How does an antibody grip a surface where acidic side chains, amides and exposed backbone lie beside aromatic rings? Polar groups need partners to replace the water they give up, while rings welcome nonpolar cover. Our target, a RidA family protein from Cyanophyceae, presents both across its helices and loops.

Target sequence: MSQIERLNPTCLFNSIPFGFSQIVKAPAKARLVFIAGQLGEKSNGEPANDFETQVQWSFENLRLALQQANSSPQSVLKITILVVNLNQERLSYISASRREFFGEHKPASTIIPVPRVAGDGMEFEIDAIAIES

Starting antibody Fv: VH: QVQLVQSGAEVKKPGSSVKVSCKASGGSFSQSPTHWVRQAPGQGLEYLGYIIPLLDKTNYNEKFKGRVTITADKSTSTAYMELSSLRSEDTAVYYCARYSLSKSGPLEFYWGQGTMVTVSS VL: DVVMTQSPLSLPVTLGQPASISCRSSQSLINSIGVNMLYWFQQRPGQSPRRLIYKASDRASGVPDRFSGSGSGTDFTLKISRVEAEDVGVYYCMQRVTKPLTFGQGTKLEIK

This is the structural model for those sequences.
Amino acid sequence: MSQIERLNPTCLFNSIPFGFSQIVKAPAKARLVFIAGQLGEKSNGEPANDFETQVQWSFENLRLALQQANSSPQSVLKITILVVNLNQERLSYISASRREFFGEHKPASTIIPVPRVAGDGMEFEIDAIAIES
Amino acid sequence: QVQLVQSGAEVKKPGSSVKVSCKASGGSFSQSPTHWVRQAPGQGLEYLGYIIPLLDKTNYNEKFKGRVTITADKSTSTAYMELSSLRSEDTAVYYCARYSLSKSGPLEFYWGQGTMVTVSS
Amino acid sequence: DVVMTQSPLSLPVTLGQPASISCRSSQSLINSIGVNMLYWFQQRPGQSPRRLIYKASDRASGVPDRFSGSGSGTDFTLKISRVEAEDVGVYYCMQRVTKPLTFGQGTKLEIK
């Protein structure tokens, strides 16, 4: 059972307090899992009706997608977060939510401000690259 | 189902302080604001402020800035509101309120049962 | 801050008759996904406010269908199709489109 390696060398910014690792190395023969962007919506498409709820439902949907793929938050290598109207308040909320979701198993992460995400009027989207657990 | 249970009624002297608790159940405590609102006898609702426990972020109504302190304990899912330098006009019922973040529950705004604070000499 | 204005402030109604309460906001309550972030609460005498309507028109769990909410943007209405004795109390609108939360002045519904 090879382990995922998470590296946070001191020559780079200390990202741990913000809930992500600087470098994540997959095991040599791991089966890759690619999770499509998750929005803050129910399975029937009903959207969450504020930003904080969209963030939380998106992470919940990410957890569900990982479970369906025989994976888990601790097996996530990299995430990409798309956010509308990124400001300091939203950045802080995203960072804290990411830290809470991944706990000790912090993935590599990029947050990208965008004009919109795929759902009309929605403001948050997250994808992931993981390995099968 | 979100439920908010507040601490019991209090009688206080002018110049003292009061700390009201609000225990939340049903999840999502840290991720959404806990709001504090009061209602003087026969009056409407007056907003005090909020806390988002995930961030330990507070915001206070300017009228009460300097006298109100809102805190939270994530481990017990309990928010607190402390009002200092009490005056007779602070006599009111104090409420906590929260919005549910649950995908499986109703997206509704919930109120605690209220805590009567009486300030008398 | 978003100003919320209710009318009437006092509403005497005969049992079994309809009642209508208006709420107007100083700015649109429609958020980025097109939802009206307008809430109605009922406060019976001696009790805490209770959830009644959310998203302008959706009844909260356990609320009888004689209650209905309507409106969009800045103008909203709560209707009770047939007032019953248990409906006595004060009704508040509230917005949650922006912080801080703000409330209407309240409408006291009484049986005449």

Every structure and binding effect here is inferred by computation, not measured. H: and L: mark the binder's heavy and light chains, each numbered sequentially, and unprefixed residues belong to the target. Each trial starts from the baseline, the best design so far.

## Trial 1

Does H:Leu54Trp/H:Tyr99His reduce affinity? Yes, predicted affinity falls. The tryptophan keeps leucine's contacts with Tyr93 and Ala96 and spreads to Gln56, Ser97 and Glu100, but the histidine loses tyrosine's hydrogen bond to Asn49. Despite some gains nearby, the H:Gln31 bond to Glu100 and the H:Lys57 salt bridge to Glu89 also go. Extra coverage may not repay those polar losses.

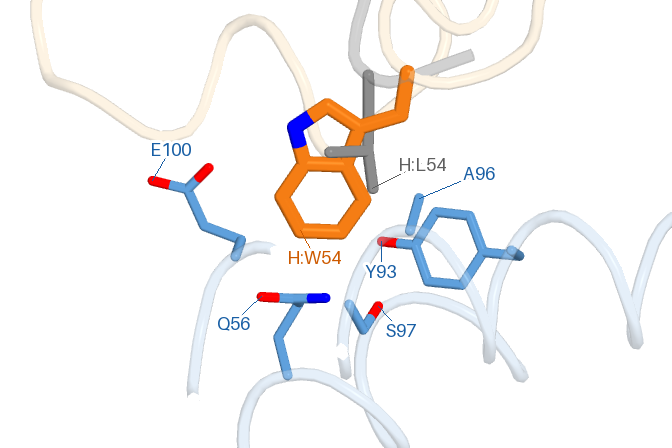
H:Leu54Trp, with the old side chain gray, the new one orange, and target residues including Tyr93, Ala96 and Glu100 blue. Dashes in these pictures mark polar contacts in a single prediction; only those that persist from model to model count as bonds in the text.

## Trial 2

Where does L:Ser32Tyr belong: stronger binder, weaker binder, or no change? Much weaker, by prediction. Serine hydrogen-bonds to the Gly121 backbone. With tyrosine, the complex cannot be placed reliably, so crowding is only a guess.

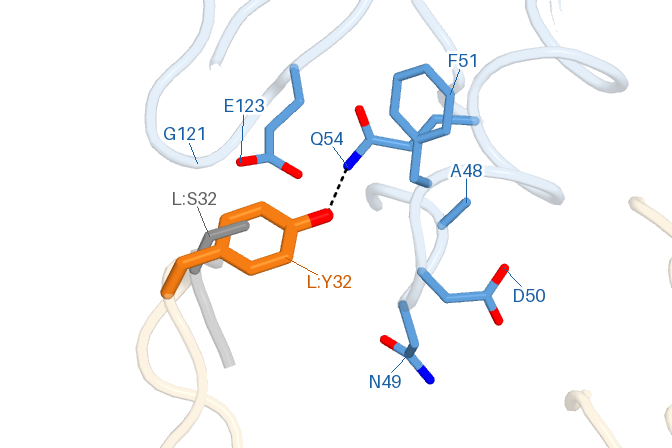
L:Ser32Tyr with target Asp50, Gly121 and Glu123.

## Trial 3

Quick check on H:Gln31Arg/H:Tyr99Asn: gain, loss, or wash? A large predicted loss. In the baseline, H:Gln31 rests against Gln56 and hydrogen-bonds with Tyr93 and Glu100, while H:Tyr99 bonds to Asn49. The variant yields no trustworthy arrangement, so we cannot blame either swap alone.

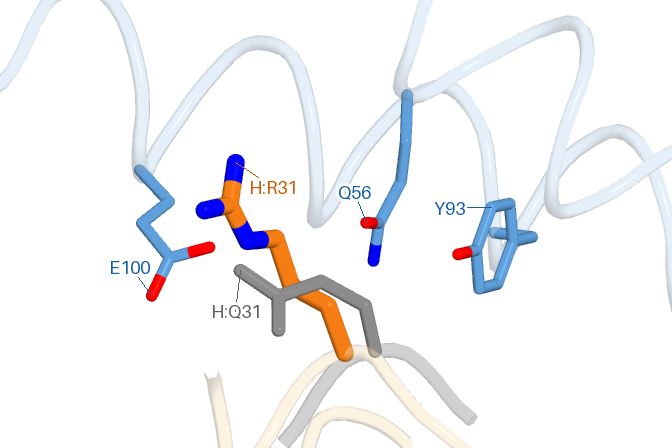
H:Gln31Arg with target Gln56, Tyr93 and Glu100.

## Trial 4

What does L:Asn31Leu do to binding strength? Modelled strength drops sharply. Leucine's side chain cannot replace asparagine's hydrogen bond to the Asn49 backbone, and it meets Glu123 instead. The binder shifts, losing the bonds from H:Tyr99 to Asn49 and from L:Ser32 to Gly121. The asparagine probably helps position its loop.

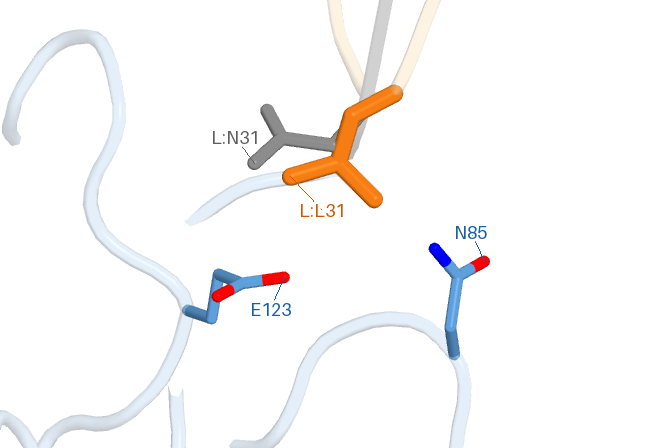
L:Asn31Leu with target Asn85 and Glu123, the old binder overlaid on the new pose.

## Trial 5

Does H:Leu107Gln reduce affinity? No, predicted affinity rises. Leucine simply leans on Trp57. Glutamine keeps that contact, lies along Ala48 and Asn49, and hydrogen-bonds to Glu46, Asn49 and the backbone of Pro47 and Asn49. An amide both donates and accepts hydrogen bonds, which likely suits this polar loop, even though H:Tyr99 lets go of Asn49. The swap joins the baseline.

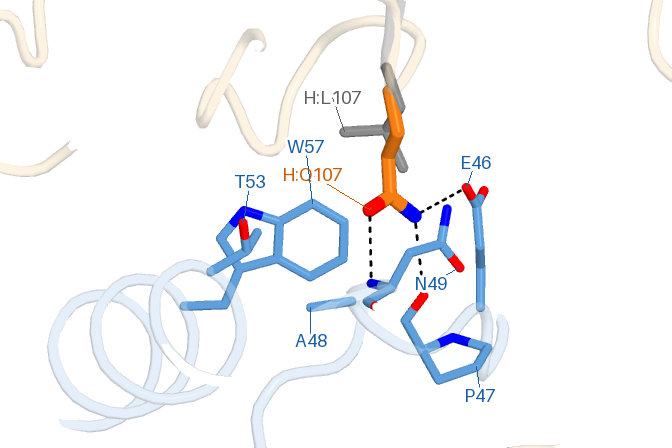
H:Leu107Gln with target Glu46, Pro47, Asn49 and Trp57.

## Trial 6

Is H:Leu54Trp/L:Arg96Lys stronger, weaker, or unchanged? Weaker, as computed. Lysine preserves the salt bridge to Asp50. Tryptophan trades Tyr93 for Gln56, while H:Ser30 and H:Gln31 lose their bonds to Glu100 and H:Lys57 loses Glu89. The echo of trial 1 suggests that the bulky ring disturbs its polar neighbours, though it is never tested alone.

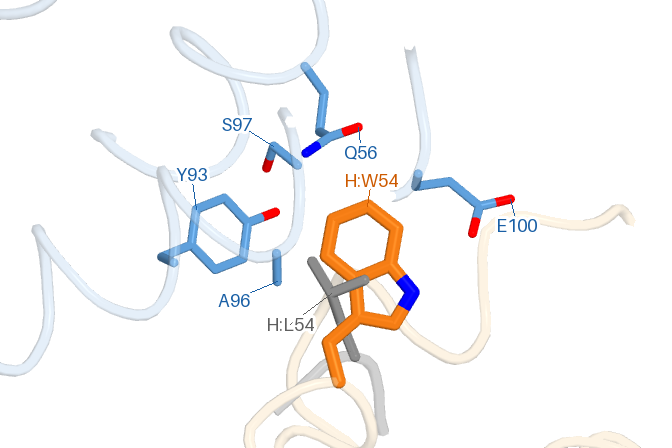
H:Leu54Trp with target Gln56, Tyr93 and Glu100.

## Trial 7

Is H:Leu101Ile/L:Ile33Leu a gain, a loss, or a wash? A predicted gain. H:Ile101 retains the Thr53 contact and its backbone bond to Trp57, and now reaches Gln56. L:Leu33 covers Pro47, Asn49, Gly121 and Met122 as before, and H:Tyr99 regains its bond to Asn49. Moving the branch points may refine the fit. Both swaps carry forward, their contributions unresolved.

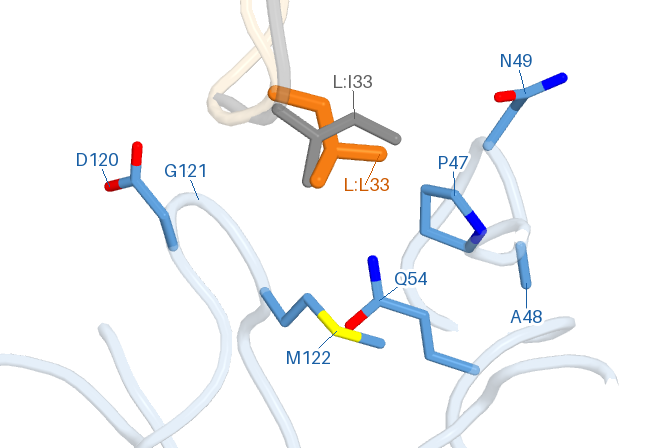
L:Ile33Leu with target Pro47, Asn49, Gly121 and Met122.

## Trial 8

How does H:Ile52His/H:Lys103Phe affect binding strength? Computed strength increases. Where isoleucine only grazes Tyr93, histidine sits against it and hydrogen-bonds to Glu52. Phenylalanine gives up lysine's bond to Asn61 but stays on Trp57 and Glu60 and adds packing against Lys42, plausibly a good setting for a flat ring.

Elsewhere, L:Ser32 exchanges Gly121 for Arg90, L:Leu33 reaches Asp50 and H:Gln31 bonds to Gln56, while the H:Lys57 bridge and the H:Tyr99 bond disappear. We cannot divide the credit, and both swaps enter the baseline.

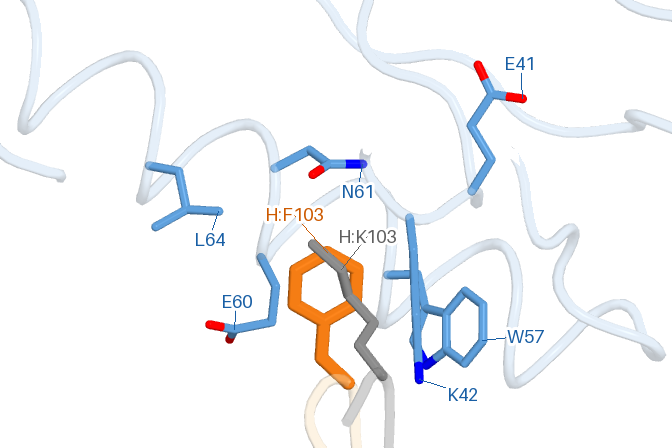
H:Lys103Phe with target Lys42, Trp57, Glu60 and Asn61.

## Trial 9

Does H:Tyr99Thr/L:Ser32Tyr reduce affinity? Yes, predicted affinity falls steeply. Threonine loses what little contact H:Tyr99 has. L:Tyr32 replaces serine's bonds to Arg90 and Glu123 with bonds to Gln54 and the Phe51 backbone, while neighbouring L:Leu33 leaves Asp50, Gln54 and Glu123 for Gly121. The new ring may make its contacts at its neighbour's expense.

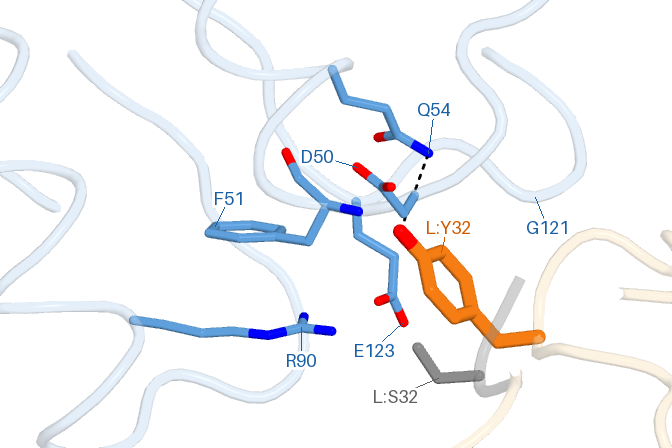
L:Ser32Tyr with target Phe51, Gln54, Arg90 and Glu123.

## Trial 10

Which bin takes H:Tyr99Leu/L:Asn31Gly: stronger, weaker, or no change? Weaker, in the prediction. Leucine, like tyrosine, only skims the target. Glycine removes the bond to the Asn49 backbone, and L:Val35 and L:Ser32 lose their holds on Asn49 and Glu123, respectively. That fits the anchoring role suggested by trial 4.

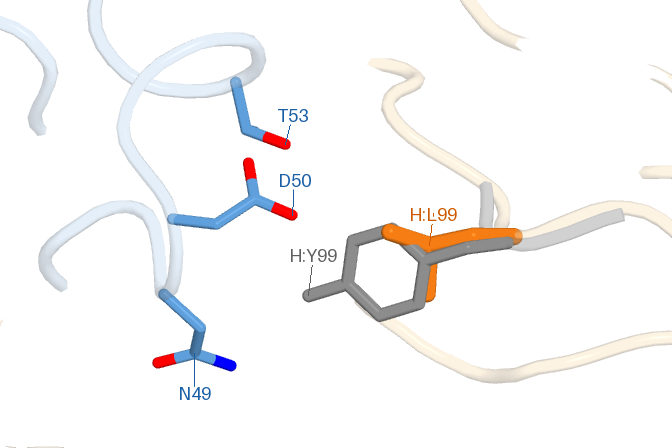
H:Tyr99Leu with target Asn49, Asp50 and Thr53.

## Trial 11

Gain, loss, or wash for H:Tyr99Leu/L:Asn31Asp? A large computed loss. The heavy-chain swap repeats trial 10, so aspartate fares worse than glycine in this setting. It too loses the Asn49 backbone bond, and it brings negative charge toward an acidic patch, a likely extra cost. A new bond from L:Lys55 to Asn49 does not rescue it.

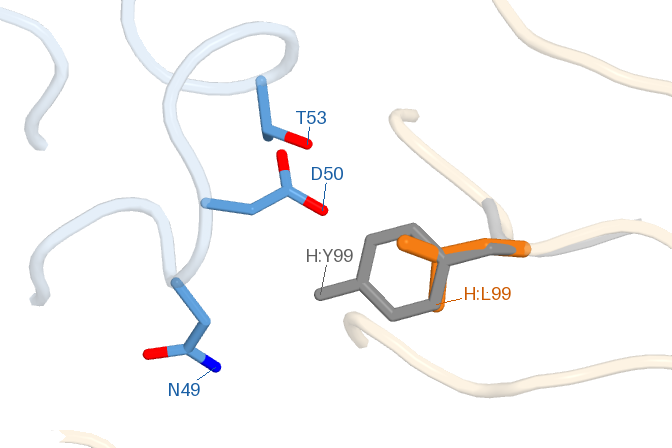
H:Tyr99Leu with target Asn49, Asp50 and Thr53.

## Trial 12

What is the impact of H:Ser104Pro/L:Ser32Tyr on binding strength? Predicted strength decreases. Proline loses serine's faint touch on Lys42, and the H:Phe103 backbone bond to Lys42 goes too. Tyrosine again bonds to the Phe51 backbone in place of serine's bonds to Arg90 and Glu123. Either disruption could contribute.

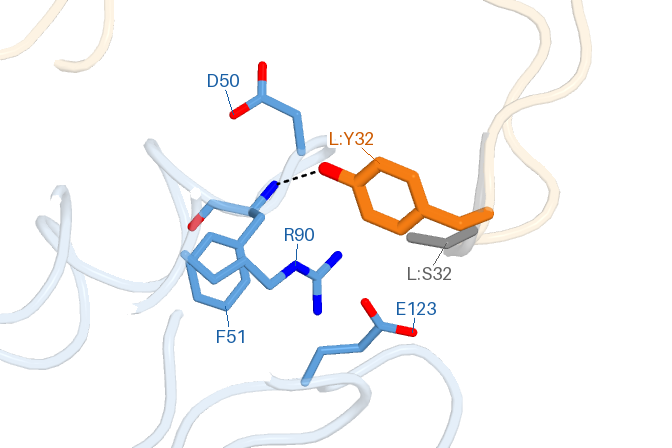
L:Ser32Tyr with target Phe51, Arg90 and Glu123.

## Trial 13

Does L:Ser32Arg reduce affinity? Yes, modelled affinity declines. Arginine bonds to the Pro115 backbone and lies against Gly121 and Glu123 without forming a salt bridge. Serine's hydrogen bonds vanish, and L:Leu33 loses the same contacts as in trial 9. Small size seems to matter more here than complementary charge.

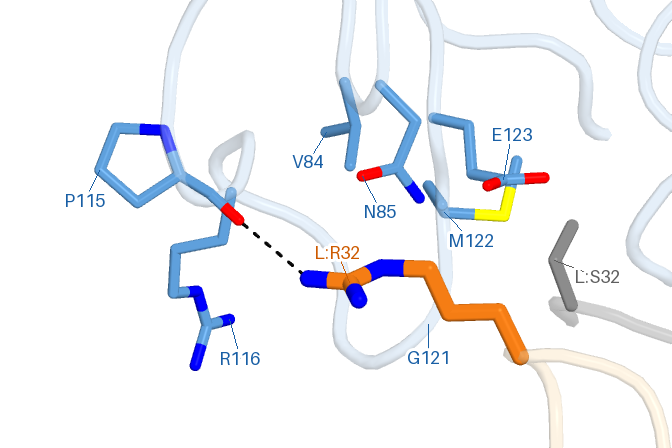
L:Ser32Arg with target Pro115, Gly121 and Glu123.

## Trial 14

Is H:Ile101Met/L:Leu33Ile stronger, weaker, or unchanged? Essentially unchanged, by prediction. Methionine keeps Glu52, Thr53 and the backbone bond to Trp57 but drops Gln56, while isoleucine adds Gly121 to leucine's contacts. Both positions appear to tolerate similar nonpolar shapes, and the baseline stays.

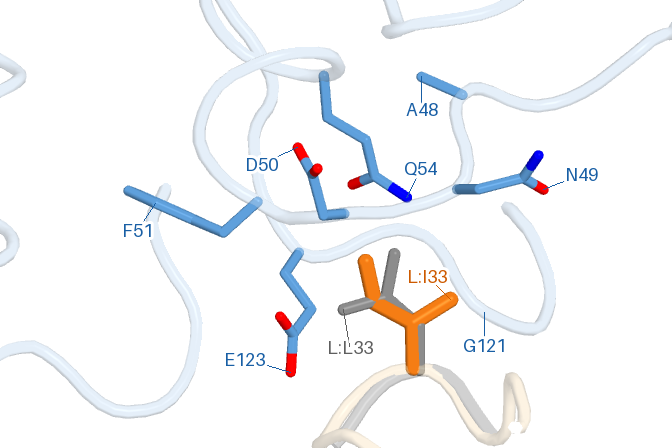
L:Leu33Ile with target Asp50, Gln54, Gly121 and Glu123.

## Trial 15

Quick check on H:Phe103Gly: gain, loss, or wash? A predicted loss. Glycine offers a backbone bond to Glu60 instead of Lys42, but nothing to cover Lys42, Trp57 and Glu60. This lone swap suggests that the ring's packing matters, although added loop flexibility could also cost something.

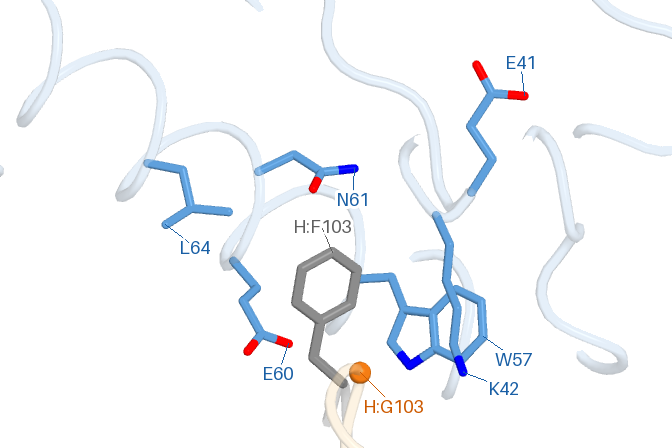
H:Phe103Gly with target Lys42, Trp57 and Glu60.

## Trial 16

How does H:Leu54Ile/H:Ile101Leu affect binding strength? Computed strength is about the same. H:Ile54 still meets Tyr93, Ala96 and Glu100, and H:Leu101 keeps Glu52, Thr53, Gln56 and the backbone bond to Trp57. The isomers apparently do equivalent jobs, and the baseline stands.

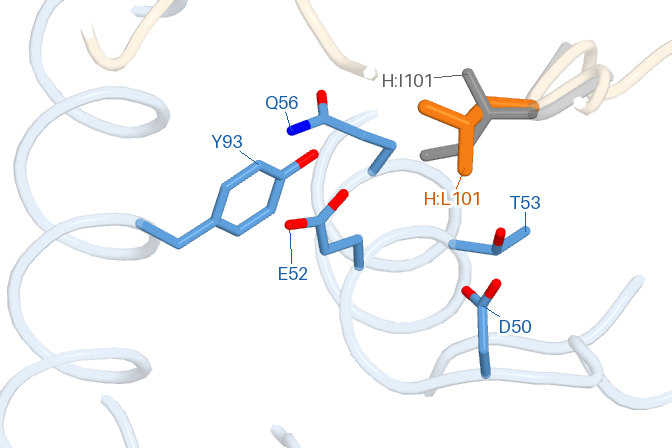
H:Ile101Leu with target Glu52, Thr53 and Gln56.

## The resulting design

The best design comes from trial 8 and carries H:Ile52His/H:Leu101Ile/H:Lys103Phe/H:Leu107Gln/L:Ile33Leu. It is predicted to bind far better than the start.

Its sequence: VH: QVQLVQSGAEVKKPGSSVKVSCKASGGSFSQSPTHWVRQAPGQGLEYLGYIHPLLDKTNYNEKFKGRVTITADKSTSTAYMELSSLRSEDTAVYYCARYSISFSGPQEFYWGQGTMVTVSS VL: DVVMTQSPLSLPVTLGQPASISCRSSQSLINSLGVNMLYWFQQRPGQSPRRLIYKASDRASGVPDRFSGSGSGTDFTLKISRVEAEDVGVYYCMQRVTKPLTFGQGTKLEIK

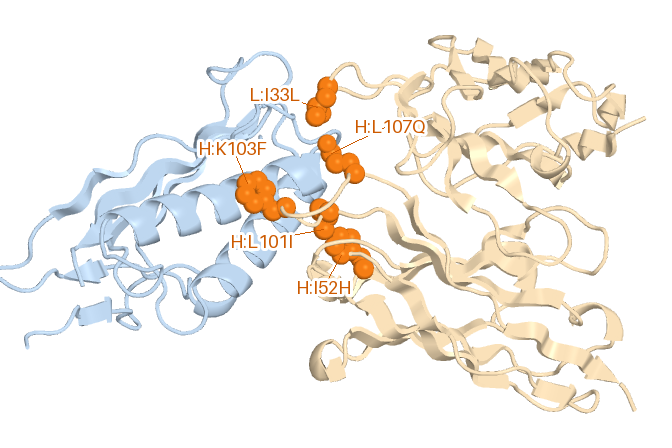
The whole final complex, with the target pale blue, the binder pale orange and side chains that differ from the start as orange spheres.

So what does this target want? The predictions favor amides facing the Asn49 loop, from H:Gln107 and L:Asn31, and a small polar L:Ser32 beside Arg90 and Glu123. They favor a ring at H:103 against Trp57, together with histidine at H:52 by Glu52 and Tyr93. Medium nonpolar side chains suit H:54, H:101 and L:33, with some freedom of shape. H:Ser30 and H:Gln31 hold Glu100, and L:Arg96 pairs with Asp50.

The predictions disfavor bulk at L:32, replacing the amide at L:31, and stripping H:103 of its side chain. Tryptophan at H:54 and replacements for H:Tyr99 also look unpromising, though they appear only in paired swaps. Across this site, new contacts seem a poor bargain when a larger side chain displaces its neighbours to make them.